User: The target is the beta-lactamase regulatory sensor-transducer BlaR1 from Bacillales.

Target sequence: MIKKNEKYELYGKTGTGIVNGKYNNGWFVGYVITNHDKYYFATHLSDGNPSGKNAELISEKILKEMGVLNGQ

Starting nanobody, numbered sequentially along the chain: QVQLQESGGGLVQAGGSLRLSCAASGTIPRINLMGWYRQAPGKERELVAGIYMRDFPLYADSVKGRFTISRDNAKNTVYLQMNSLKPEDTAVYYCAVIPFPNGPDGSGYKYWGQGTQVTVSS

The predicted pose of the binder on its target:
């Protein structure tokens, strides 16, 4: 479990891939449970600052903006 | 601002397939989310699937493994391939475009299409 509050529980795993000695990709694969719904997602970054942590952060922003995390 | 036109809905037998399309036009935010929501009679509109630009899909548990979201950024068009349809998938399906990031407090506005009816008979 990564995060829990009154509206949702967030679960998942992160990873950071190294290719040729450089950070090459970051990923976060998981799901969120809300009051009545469960949503699955997979986020994979290959540019910019490609870490598993950043993949987790952008996944949370996406879920929020799509109305999943706020109950609407 | 943003105009959305859904297509591909219709009547289909259980176990069948449909492909929804949604073309966005107008002043489209350069960085955005697109998604498919649905509303059955007497129920609230719910997110079915979403996608960030052309990657990072997410799916409701009820459709995972049966529905696939994709998009063509050059055409500003999002697709929903719906396989193994069930009567409970019957709803009006709405396309949405969401600026990303949207609003400083996350209370962002969504642009909606008019909806397309999907009816799955048993």
């Amino acid at each position: 479990m990564i995060k829990k509050n009154e509206k949702y529980e967030l679960y998942g795993k992160t990873g950071t891939g190294i290719v040729n000695g450089k950070y090459n990709n970051g990923w976060f694969v998981g799901y969120v449970i809300t009051n009545h719904d469960k949503y699955y997602f997979a986020t994979h970054l290959s540019d910019g600052n490609p870490s598993g942590k950043n993949a987790e952060l952008i996944s949370e922003k996406i879920l929020k903006e799509m109305g999943v995390l706020n109950g609407q | 601002q943003v105009q959305l036109q859904e297509s591909g809905g219709g009547l289909v037998q259980a176990g069948g397939s449909l492909r929804l399309s949604c073309a966005a036009s107008g002043t489209i935010p350069r960085i955005n989310l697109m998604g498919w929501y649905r509303q059955a009679p007497g129920k609230e509109r719910e997110l079915v699937a979403g996608i960030y630009m052309r990657d990072f899909p997410l799916y409701a548990d009820s459709v995972k493994g049966r529905f696939t979201i994709s998009r063509d950024n050059a055409k500003n068009t999002v697709y929903l391939q719906m396989n193994s349809l069930k009567p409970e998938d019957t709803a009006v399906y709405y396309c949405a475009v969401i600026p990303f990031p949207n609003g400083p407090d996350g209370s962002g506005y969504k642009y909606w299409g008019q909806g397309t009816q999907v009816t799955v008979s048993s």

Model: All the structures and binding outcomes that follow are computed predictions, not measurements.

User: In the first trial, is the binder's Leu58→Arg harmful or helpful to the complex?

Model: It is predicted to be very harmful. Leu58, in CDR2, rests against the target's Phe41 and Leu63. In a different pose, arginine lies against target Tyr39, Met66 and Val68, hydrogen bonding to Tyr39 and the Met66 backbone. The original hydrophobic patch probably suits a charged side chain poorly. The starting design remains the incumbent.

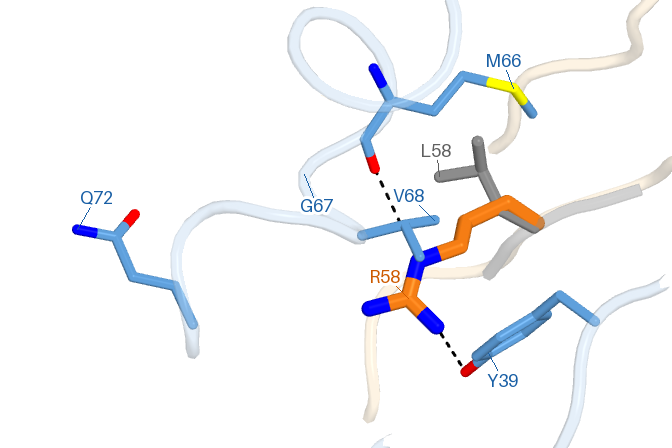
Leu58→Arg near target Tyr39, Met66 and Val68, with the old binder laid onto the new pose, the old side chain gray, the new one orange and target residues blue. In every panel, a dashed line is a polar contact in that particular model; the text follows the consensus of the predictions, so the two can differ.

User: Could Asp55→Ile cost the binder some of its grip?

Model: Yes, the predicted grip loosens. Neither side chain at this CDR2 position makes steady contact with the target. The binder's Ile98 loses its packing against target Met66, so the effect may be indirect. The swap is dropped.

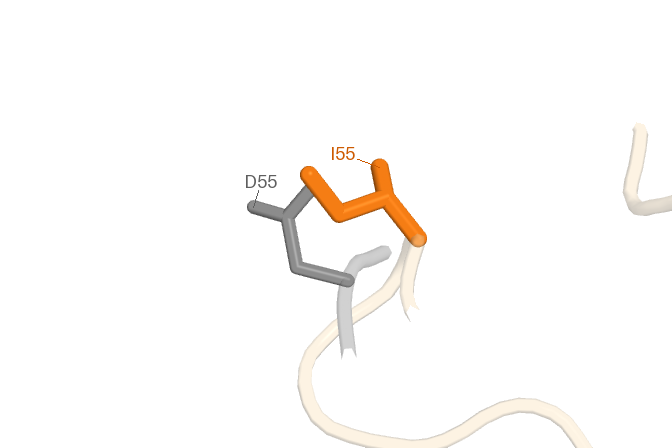
Asp55→Ile, with no target residue near enough to draw.

User: Tighter or looser binding after Gly106→Glu?

Model: Looser, in the prediction. Gly106, in CDR3, only grazes the target's Glu65. Glutamate finds no lasting contact, and the binder's Leu33 also comes away from Glu65. An acid may be unwelcome near another acid, or the loop may need glycine's flexibility. The incumbent stays.

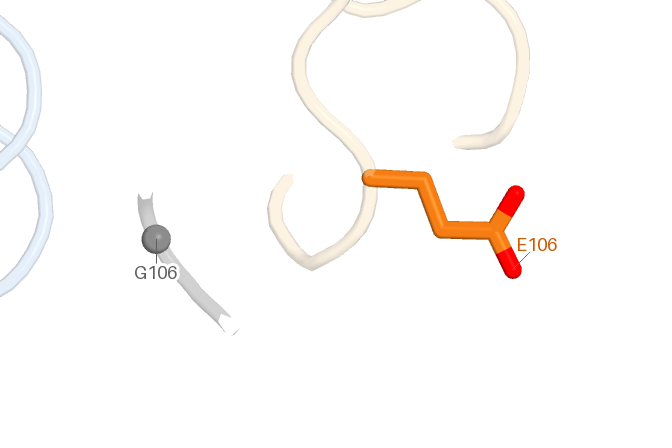
Gly106→Glu, with the old binder laid onto the new pose and no target residue within drawing range.

User: How would Phe100→Gln change the binder's engagement with the target?

Model: It weakens the modelled engagement. Phe100, in CDR3, lies across Lys61, Ile62 and Glu65 of the target's helix. Glutamine holds none of these contacts, and the binder's Lys110 leaves target Met66. A polar amide is probably a poor substitute for the ring's broad nonpolar face, and Phe100 is kept.

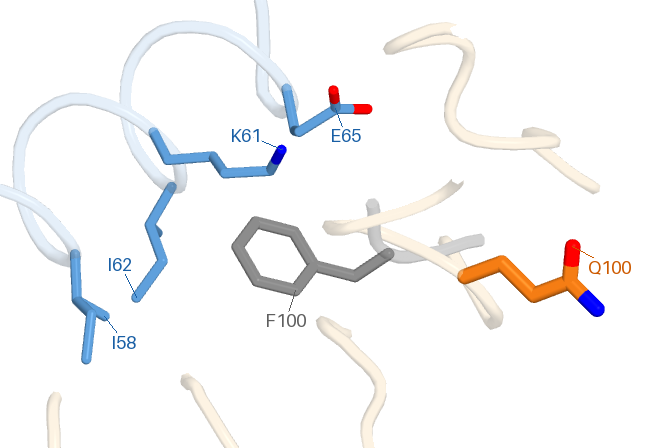
Phe100→Gln beside target Ile58, Lys61, Ile62 and Glu65.

User: How does Gly50→Ile change affinity?

Model: It lowers predicted affinity sharply. Gly50, in CDR2, just brushes the target's Met66, and with isoleucine no reliable pose emerges. There may be no room for a branched side chain here, though that is hard to establish without a trustworthy structure. Glycine stays.

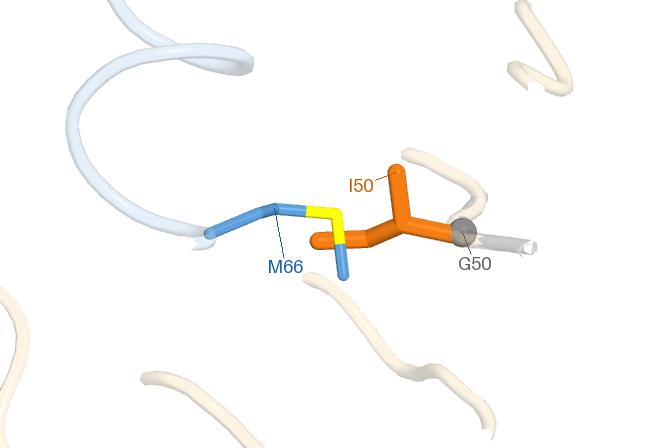
Gly50→Ile near target Met66, with the variant laid onto the earlier design's pose.

User: Are Phe56→Tyr, Ile98→Asn and Phe100→Glu together harmful or helpful?

Model: Very harmful, by prediction. In the incumbent, CDR2's Phe56 sits against target Thr43, His44, Leu45 and Ile62, while CDR3's Ile98 covers target Glu65 and Met66 and Phe100 lies on the same helix. The variant cannot be placed with confidence. Every swap adds polarity at a packing position, which may explain the loss, but their shares cannot be separated. None is kept.

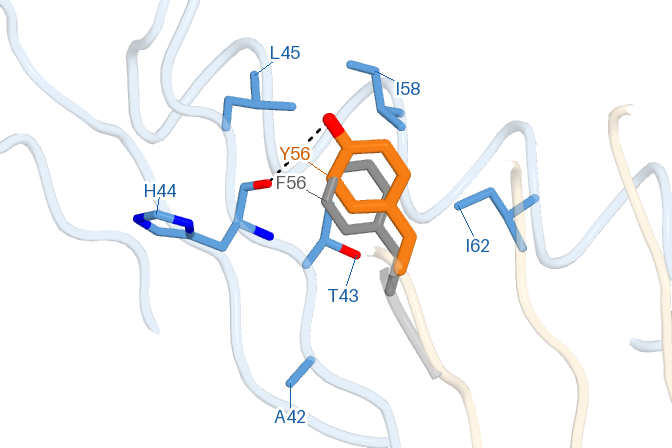
Phe56→Tyr among target Thr43, His44, Leu45 and Ile62.

User: Could Ile31→Pro, Leu33→Val and Asp55→Ile together cost the binder some grip?

Model: No, the predicted grip tightens, and this becomes the incumbent. In CDR1, position 31 has no steady target contact before or after, while Val33 rests on target Met66 instead of Leu33's partners, Ile62 and Glu65. Ile55 now skims target Thr43, His44 and Leu45.

The pose shifts. The binder's Phe56 leaves target Thr43, gains packing on Phe41 and Ser59, and forms a backbone hydrogen bond with Ala42. Framework Tyr37 and Leu47 lose their hydrogen bonds to target Met66 and Tyr39, respectively. No single swap can take the credit, and since Asp55→Ile alone was unfavorable, its effect may depend on its company.

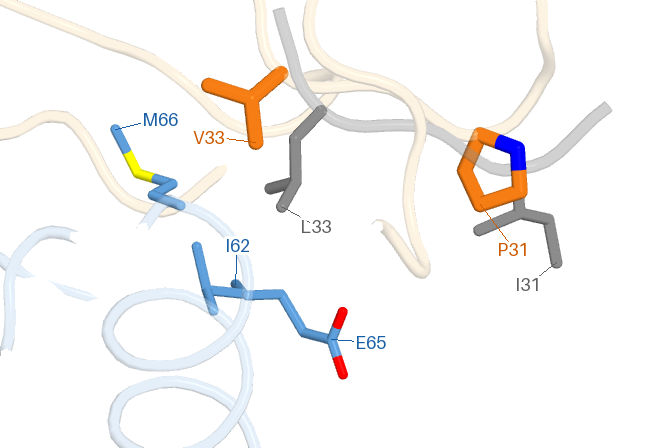
Leu33→Val and Ile31→Pro, shown with target Ile62, Glu65 and Met66.

User: Tighter or looser after Lys110→Val?

Model: Much looser, as modelled. Lys110, in CDR3, has only a glancing contact with target Met66, and valine has no steady one. The binder's Phe56 regains target Thr43 but loses its backbone bond with Ala42. So light a contact hardly explains so large a drop, and lysine may instead support the loop's shape. It stays.

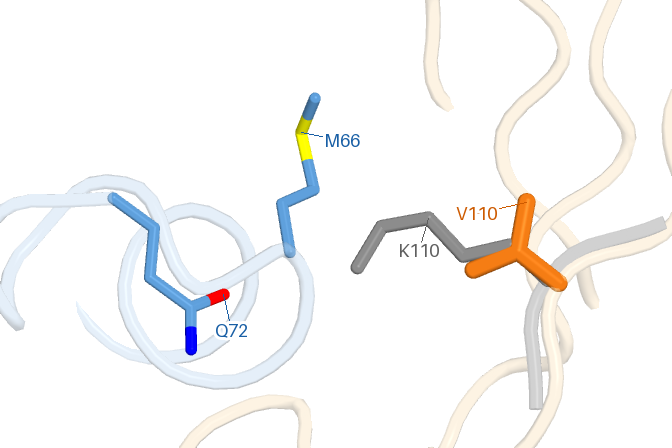
Lys110→Val with target Met66 and Gln72.

User: How would Gly103→Ser change engagement?

Model: It weakens predicted engagement. The backbone of Gly103, in CDR3, hydrogen bonds to target Glu65, which serine merely brushes. The binder's Tyr37 and Leu47 recover their earlier hydrogen bonds and its Tyr52 gains one to the target's Ala42 backbone, but Phe56 loses target Phe41, Ala42 and Ser59. Glycine may allow a backbone turn that serine resists. The incumbent holds.

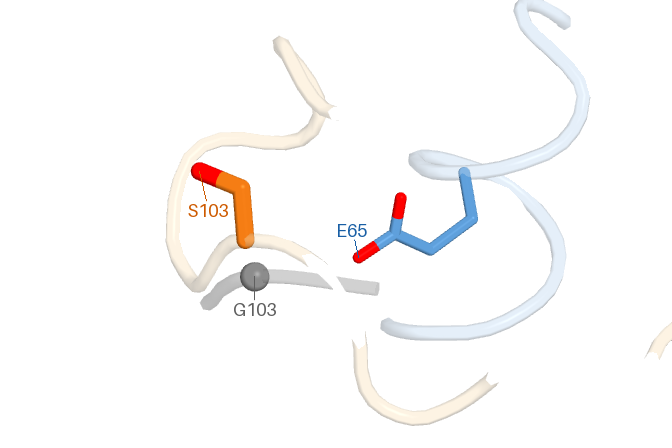
Gly103→Ser near target Glu65, with the old binder laid onto the new pose.

User: How do Val33→Pro, Tyr59→Phe and Asp105→Glu change affinity?

Model: They lower the computed affinity. Pro33 still meets target Met66, and Phe59, in CDR2, keeps tyrosine's backbone bond with target Tyr40. In CDR3, Glu105 loses the backbone hydrogen bond that Asp105 makes to target Asn70.

Elsewhere, the binder's Ile55 gains a backbone bond with target His44, but Phe56 loses its bond with Ala42, Phe100 its packing on Ile62 and Asn102 its bond to Glu65. That suggests a disturbed CDR3, without identifying the swap responsible. All are discarded.

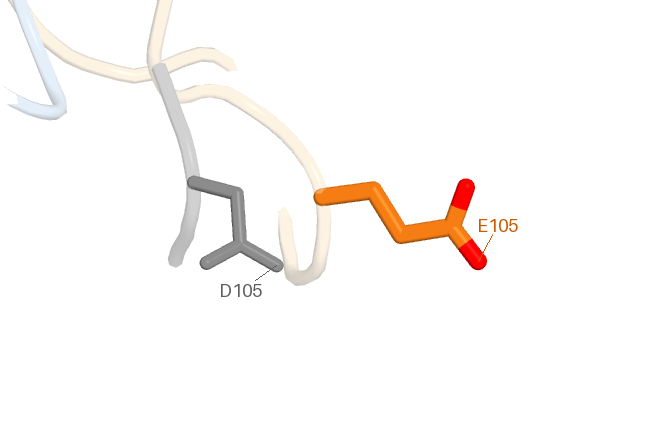
Asp105→Glu, with the old binder laid onto the new pose and no target residue close enough to show.

User: Is the combination of Tyr52→Arg, Tyr59→Asn and Asp105→Ala harmful or helpful?

Model: The prediction is strongly harmful. In the incumbent, CDR2's Tyr52 leans on target Ile62, while Tyr59 and Asp105 bond through their backbones to target Tyr40 and Asn70. The variant has no dependable pose, so any cause is conjecture, though a charge beside nonpolar Ile62 is one candidate. The incumbent is unchanged.

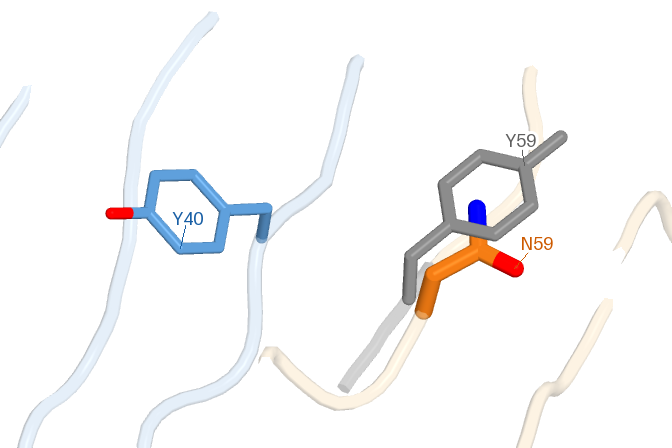
Tyr59→Asn beside target Tyr40.

User: Could Tyr52→Val, Tyr59→Gln and Phe100→Thr cost the binder some grip?

Model: Yes, the predicted grip loosens greatly, and the binding position becomes uncertain. All three swaps remove aromatic rings, including Tyr52's against target Ile62 and Phe100's across target Ile58, Lys61, Ile62 and Glu65. Smaller side chains may leave this helix poorly covered, and Tyr59's backbone pairing with target Tyr40 may also suffer. None carries forward.

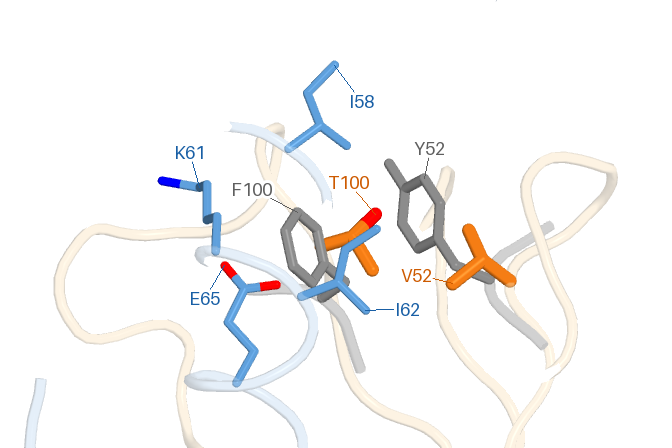
Phe100→Thr and Tyr52→Val with target Ile58, Lys61, Ile62 and Glu65.

User: Tighter or looser after Tyr52→Asp, Phe56→Gln and Phe100→Met?

Model: Far looser, according to the prediction. Asp52 still touches target Ile62, and Met100 keeps Phe100's helix contacts except Ile58. Gln56 gives up phenylalanine's place against target Phe41, Ser59, Ile62 and Leu63 and its bond with Ala42, moving to Thr43 and His44 and bonding to the His44 backbone.

The binder's Arg54 gains a salt bridge with target Asp47, and its Tyr37 packs and hydrogen bonds at target Met66. These gains apparently cannot replace the lost aromatic packing, although no swap is isolated. The incumbent stays.

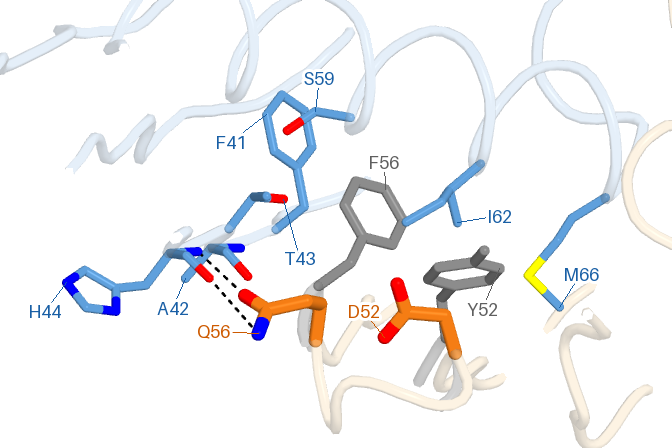
Phe56→Gln and Tyr52→Asp amid target Phe41, Thr43, His44, Ser59 and Ile62.

User: How would Tyr52→Phe, Ile55→Val and Phe56→Asn change engagement?

Model: They greatly weaken the modelled engagement, leaving no credible pose. The first two are conservative changes, beside target Ile62 and the Thr43 to Leu45 stretch. Asn56 replaces a ring lodged between the target's strand and helix with a small polar group. That makes it the likeliest cause on chemical grounds, but the trial cannot prove it. The set is rejected.

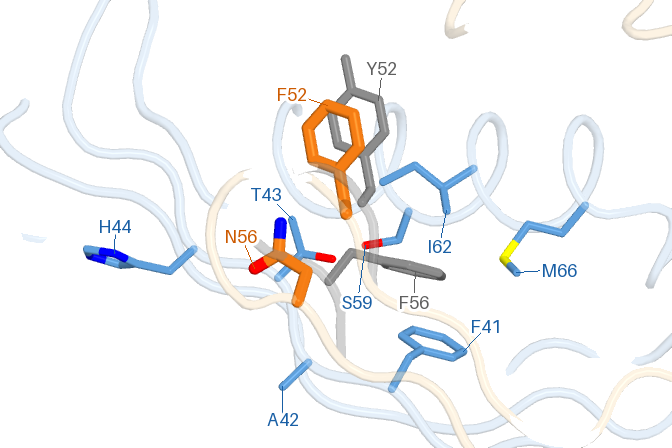
Phe56→Asn and Tyr52→Phe with target Phe41, Ala42, Ser59 and Ile62.

User: How does Lys110→Thr change affinity?

Model: Predicted affinity falls steeply. Threonine loses lysine's faint contact with target Met66. Backbone hydrogen bonds also disappear between binder Phe56 and target Ala42, binder Asp105 and target Asn70, and binder Gly106 and target Lys64. Valine and threonine are both short, uncharged and beta-branched, so CDR3 may depend on lysine's length, charge or backbone preferences. Lys110 stays.

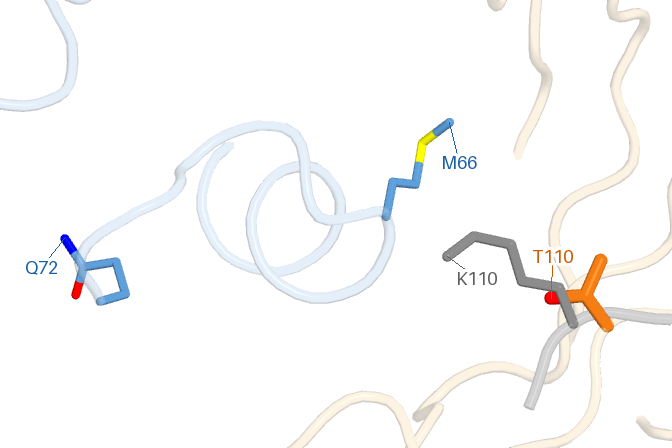
Lys110→Thr with target Met66 and Gln72.

User: Are Phe100→Trp, Asn102→Phe and Gly106→Asp harmful or helpful?

Model: They are computed to be very harmful. Trp100 keeps target Ile58, Lys61 and Ile62 but loses Glu65. Phe102 packs against Glu65 in place of asparagine's backbone hydrogen bond. Asp106 loses glycine's backbone bond with target Lys64 and brings a negative charge close to Glu65.

The pose shifts, with binder Tyr37, Leu47 and Tyr52 gaining hydrogen bonds while Phe56 leaves target Phe41, Ala42 and Ser59. Repulsion would fit the earlier Gly106→Glu result, but the added bulk could matter too. None is adopted.

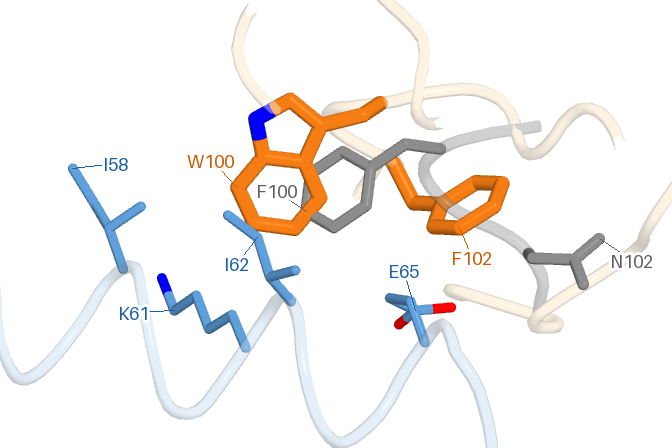
Phe100→Trp and Asn102→Phe against target Ile58, Lys61, Ile62 and Glu65.

User: Could Pro57→Thr cost the binder some grip?

Model: No, the predicted grip tightens greatly, and this is the new incumbent. Both residues at this CDR2 position form a backbone hydrogen bond with target Ala42. The binder's Phe56 loses its own bond to Ala42, while Ile55 gains a backbone bond with target His44 and packs against His44 and Leu45. Threonine suits extended strands and has the backbone NH that proline lacks, so it probably helps CDR2 pair along the target's strand.

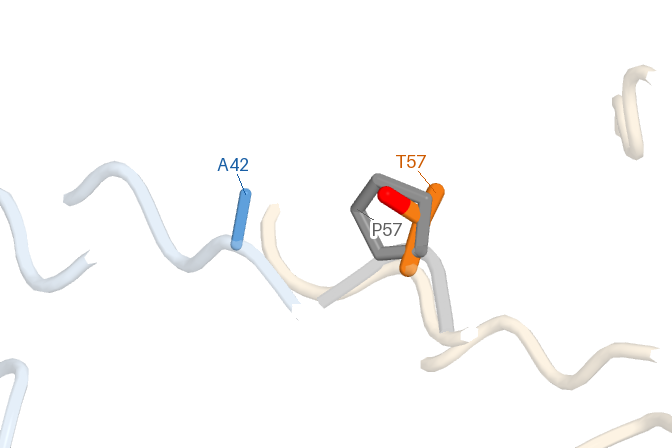
Pro57→Thr next to target Ala42.

User: Tighter or looser after Ile55→Leu?

Model: Neither, really, as predicted binding is about the same. Leucine keeps the backbone bond with target His44 and the packing on Leu45, losing only the packing on His44. Either hydrophobic shape seems acceptable here, and the incumbent keeps Ile55.

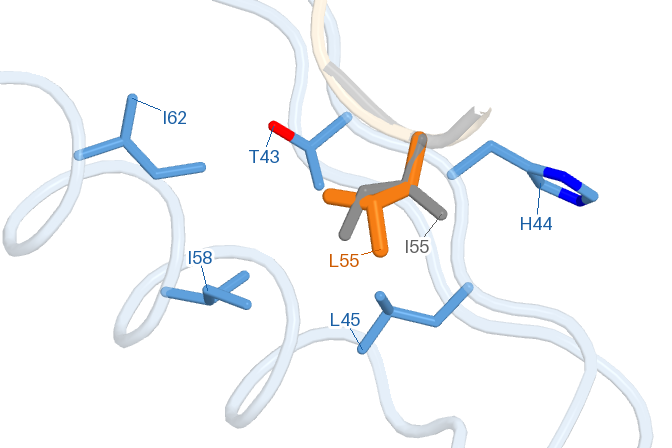
Ile55→Leu with target Thr43, His44, Leu45, Ile58 and Ile62.

User: Which design comes out best overall?

Model: The one carrying Ile31→Pro, Leu33→Val, Asp55→Ile and Pro57→Thr. It is predicted to bind far better than the starting nanobody, with a confidently modelled interface.

Its sequence is: QVQLQESGGGLVQAGGSLRLSCAASGTIPRPNVMGWYRQAPGKERELVAGIYMRIFTLYADSVKGRFTISRDNAKNTVYLQMNSLKPEDTAVYYCAVIPFPNGPDGSGYKYWGQGTQVTVSS

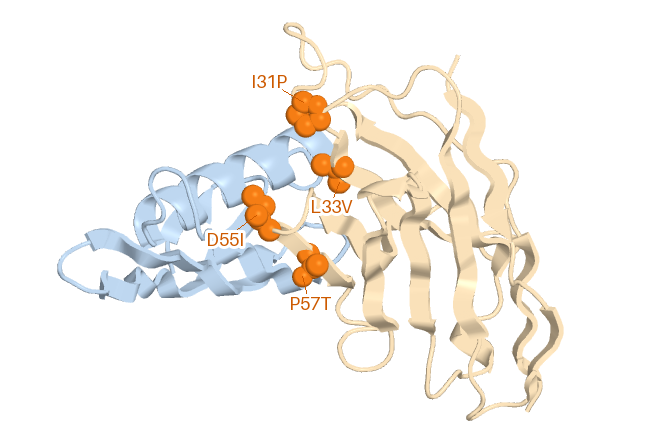
The whole final complex, with the target pale blue, the binder pale orange and side chains that differ from the start as orange spheres.

User: What does this target want from a binder?

Model: The predictions favor backbone pairing along the target's strand, with binder Ile55, Thr57, Tyr59 and Asp61 meeting target His44, Ala42, Tyr40 and Lys38, respectively. Threonine is much preferred to proline at 57, and either isoleucine or leucine serves at 55.

They also favor nonpolar cover on the neighboring helix and strand. Binder Phe56 sits between target Phe41 and the helix, while Tyr52 and Phe100 meet target Ile62. Binder Val33, Leu47 and Ile98 surround target Met66, and Leu58 rests on target Tyr39. The evidence for keeping phenylalanine is most direct at 100, since positions 52 and 56 change only alongside other swaps.

The predictions support keeping the binder's Lys110 and its glycines at 50, 103 and 106, despite their modest contacts. They argue against arginine at 58, polar replacements for the packing rings and acidic residues near target Glu65. In these models, extra hydrogen bonds or a salt bridge do not rescue a design that gives up its hydrophobic fit.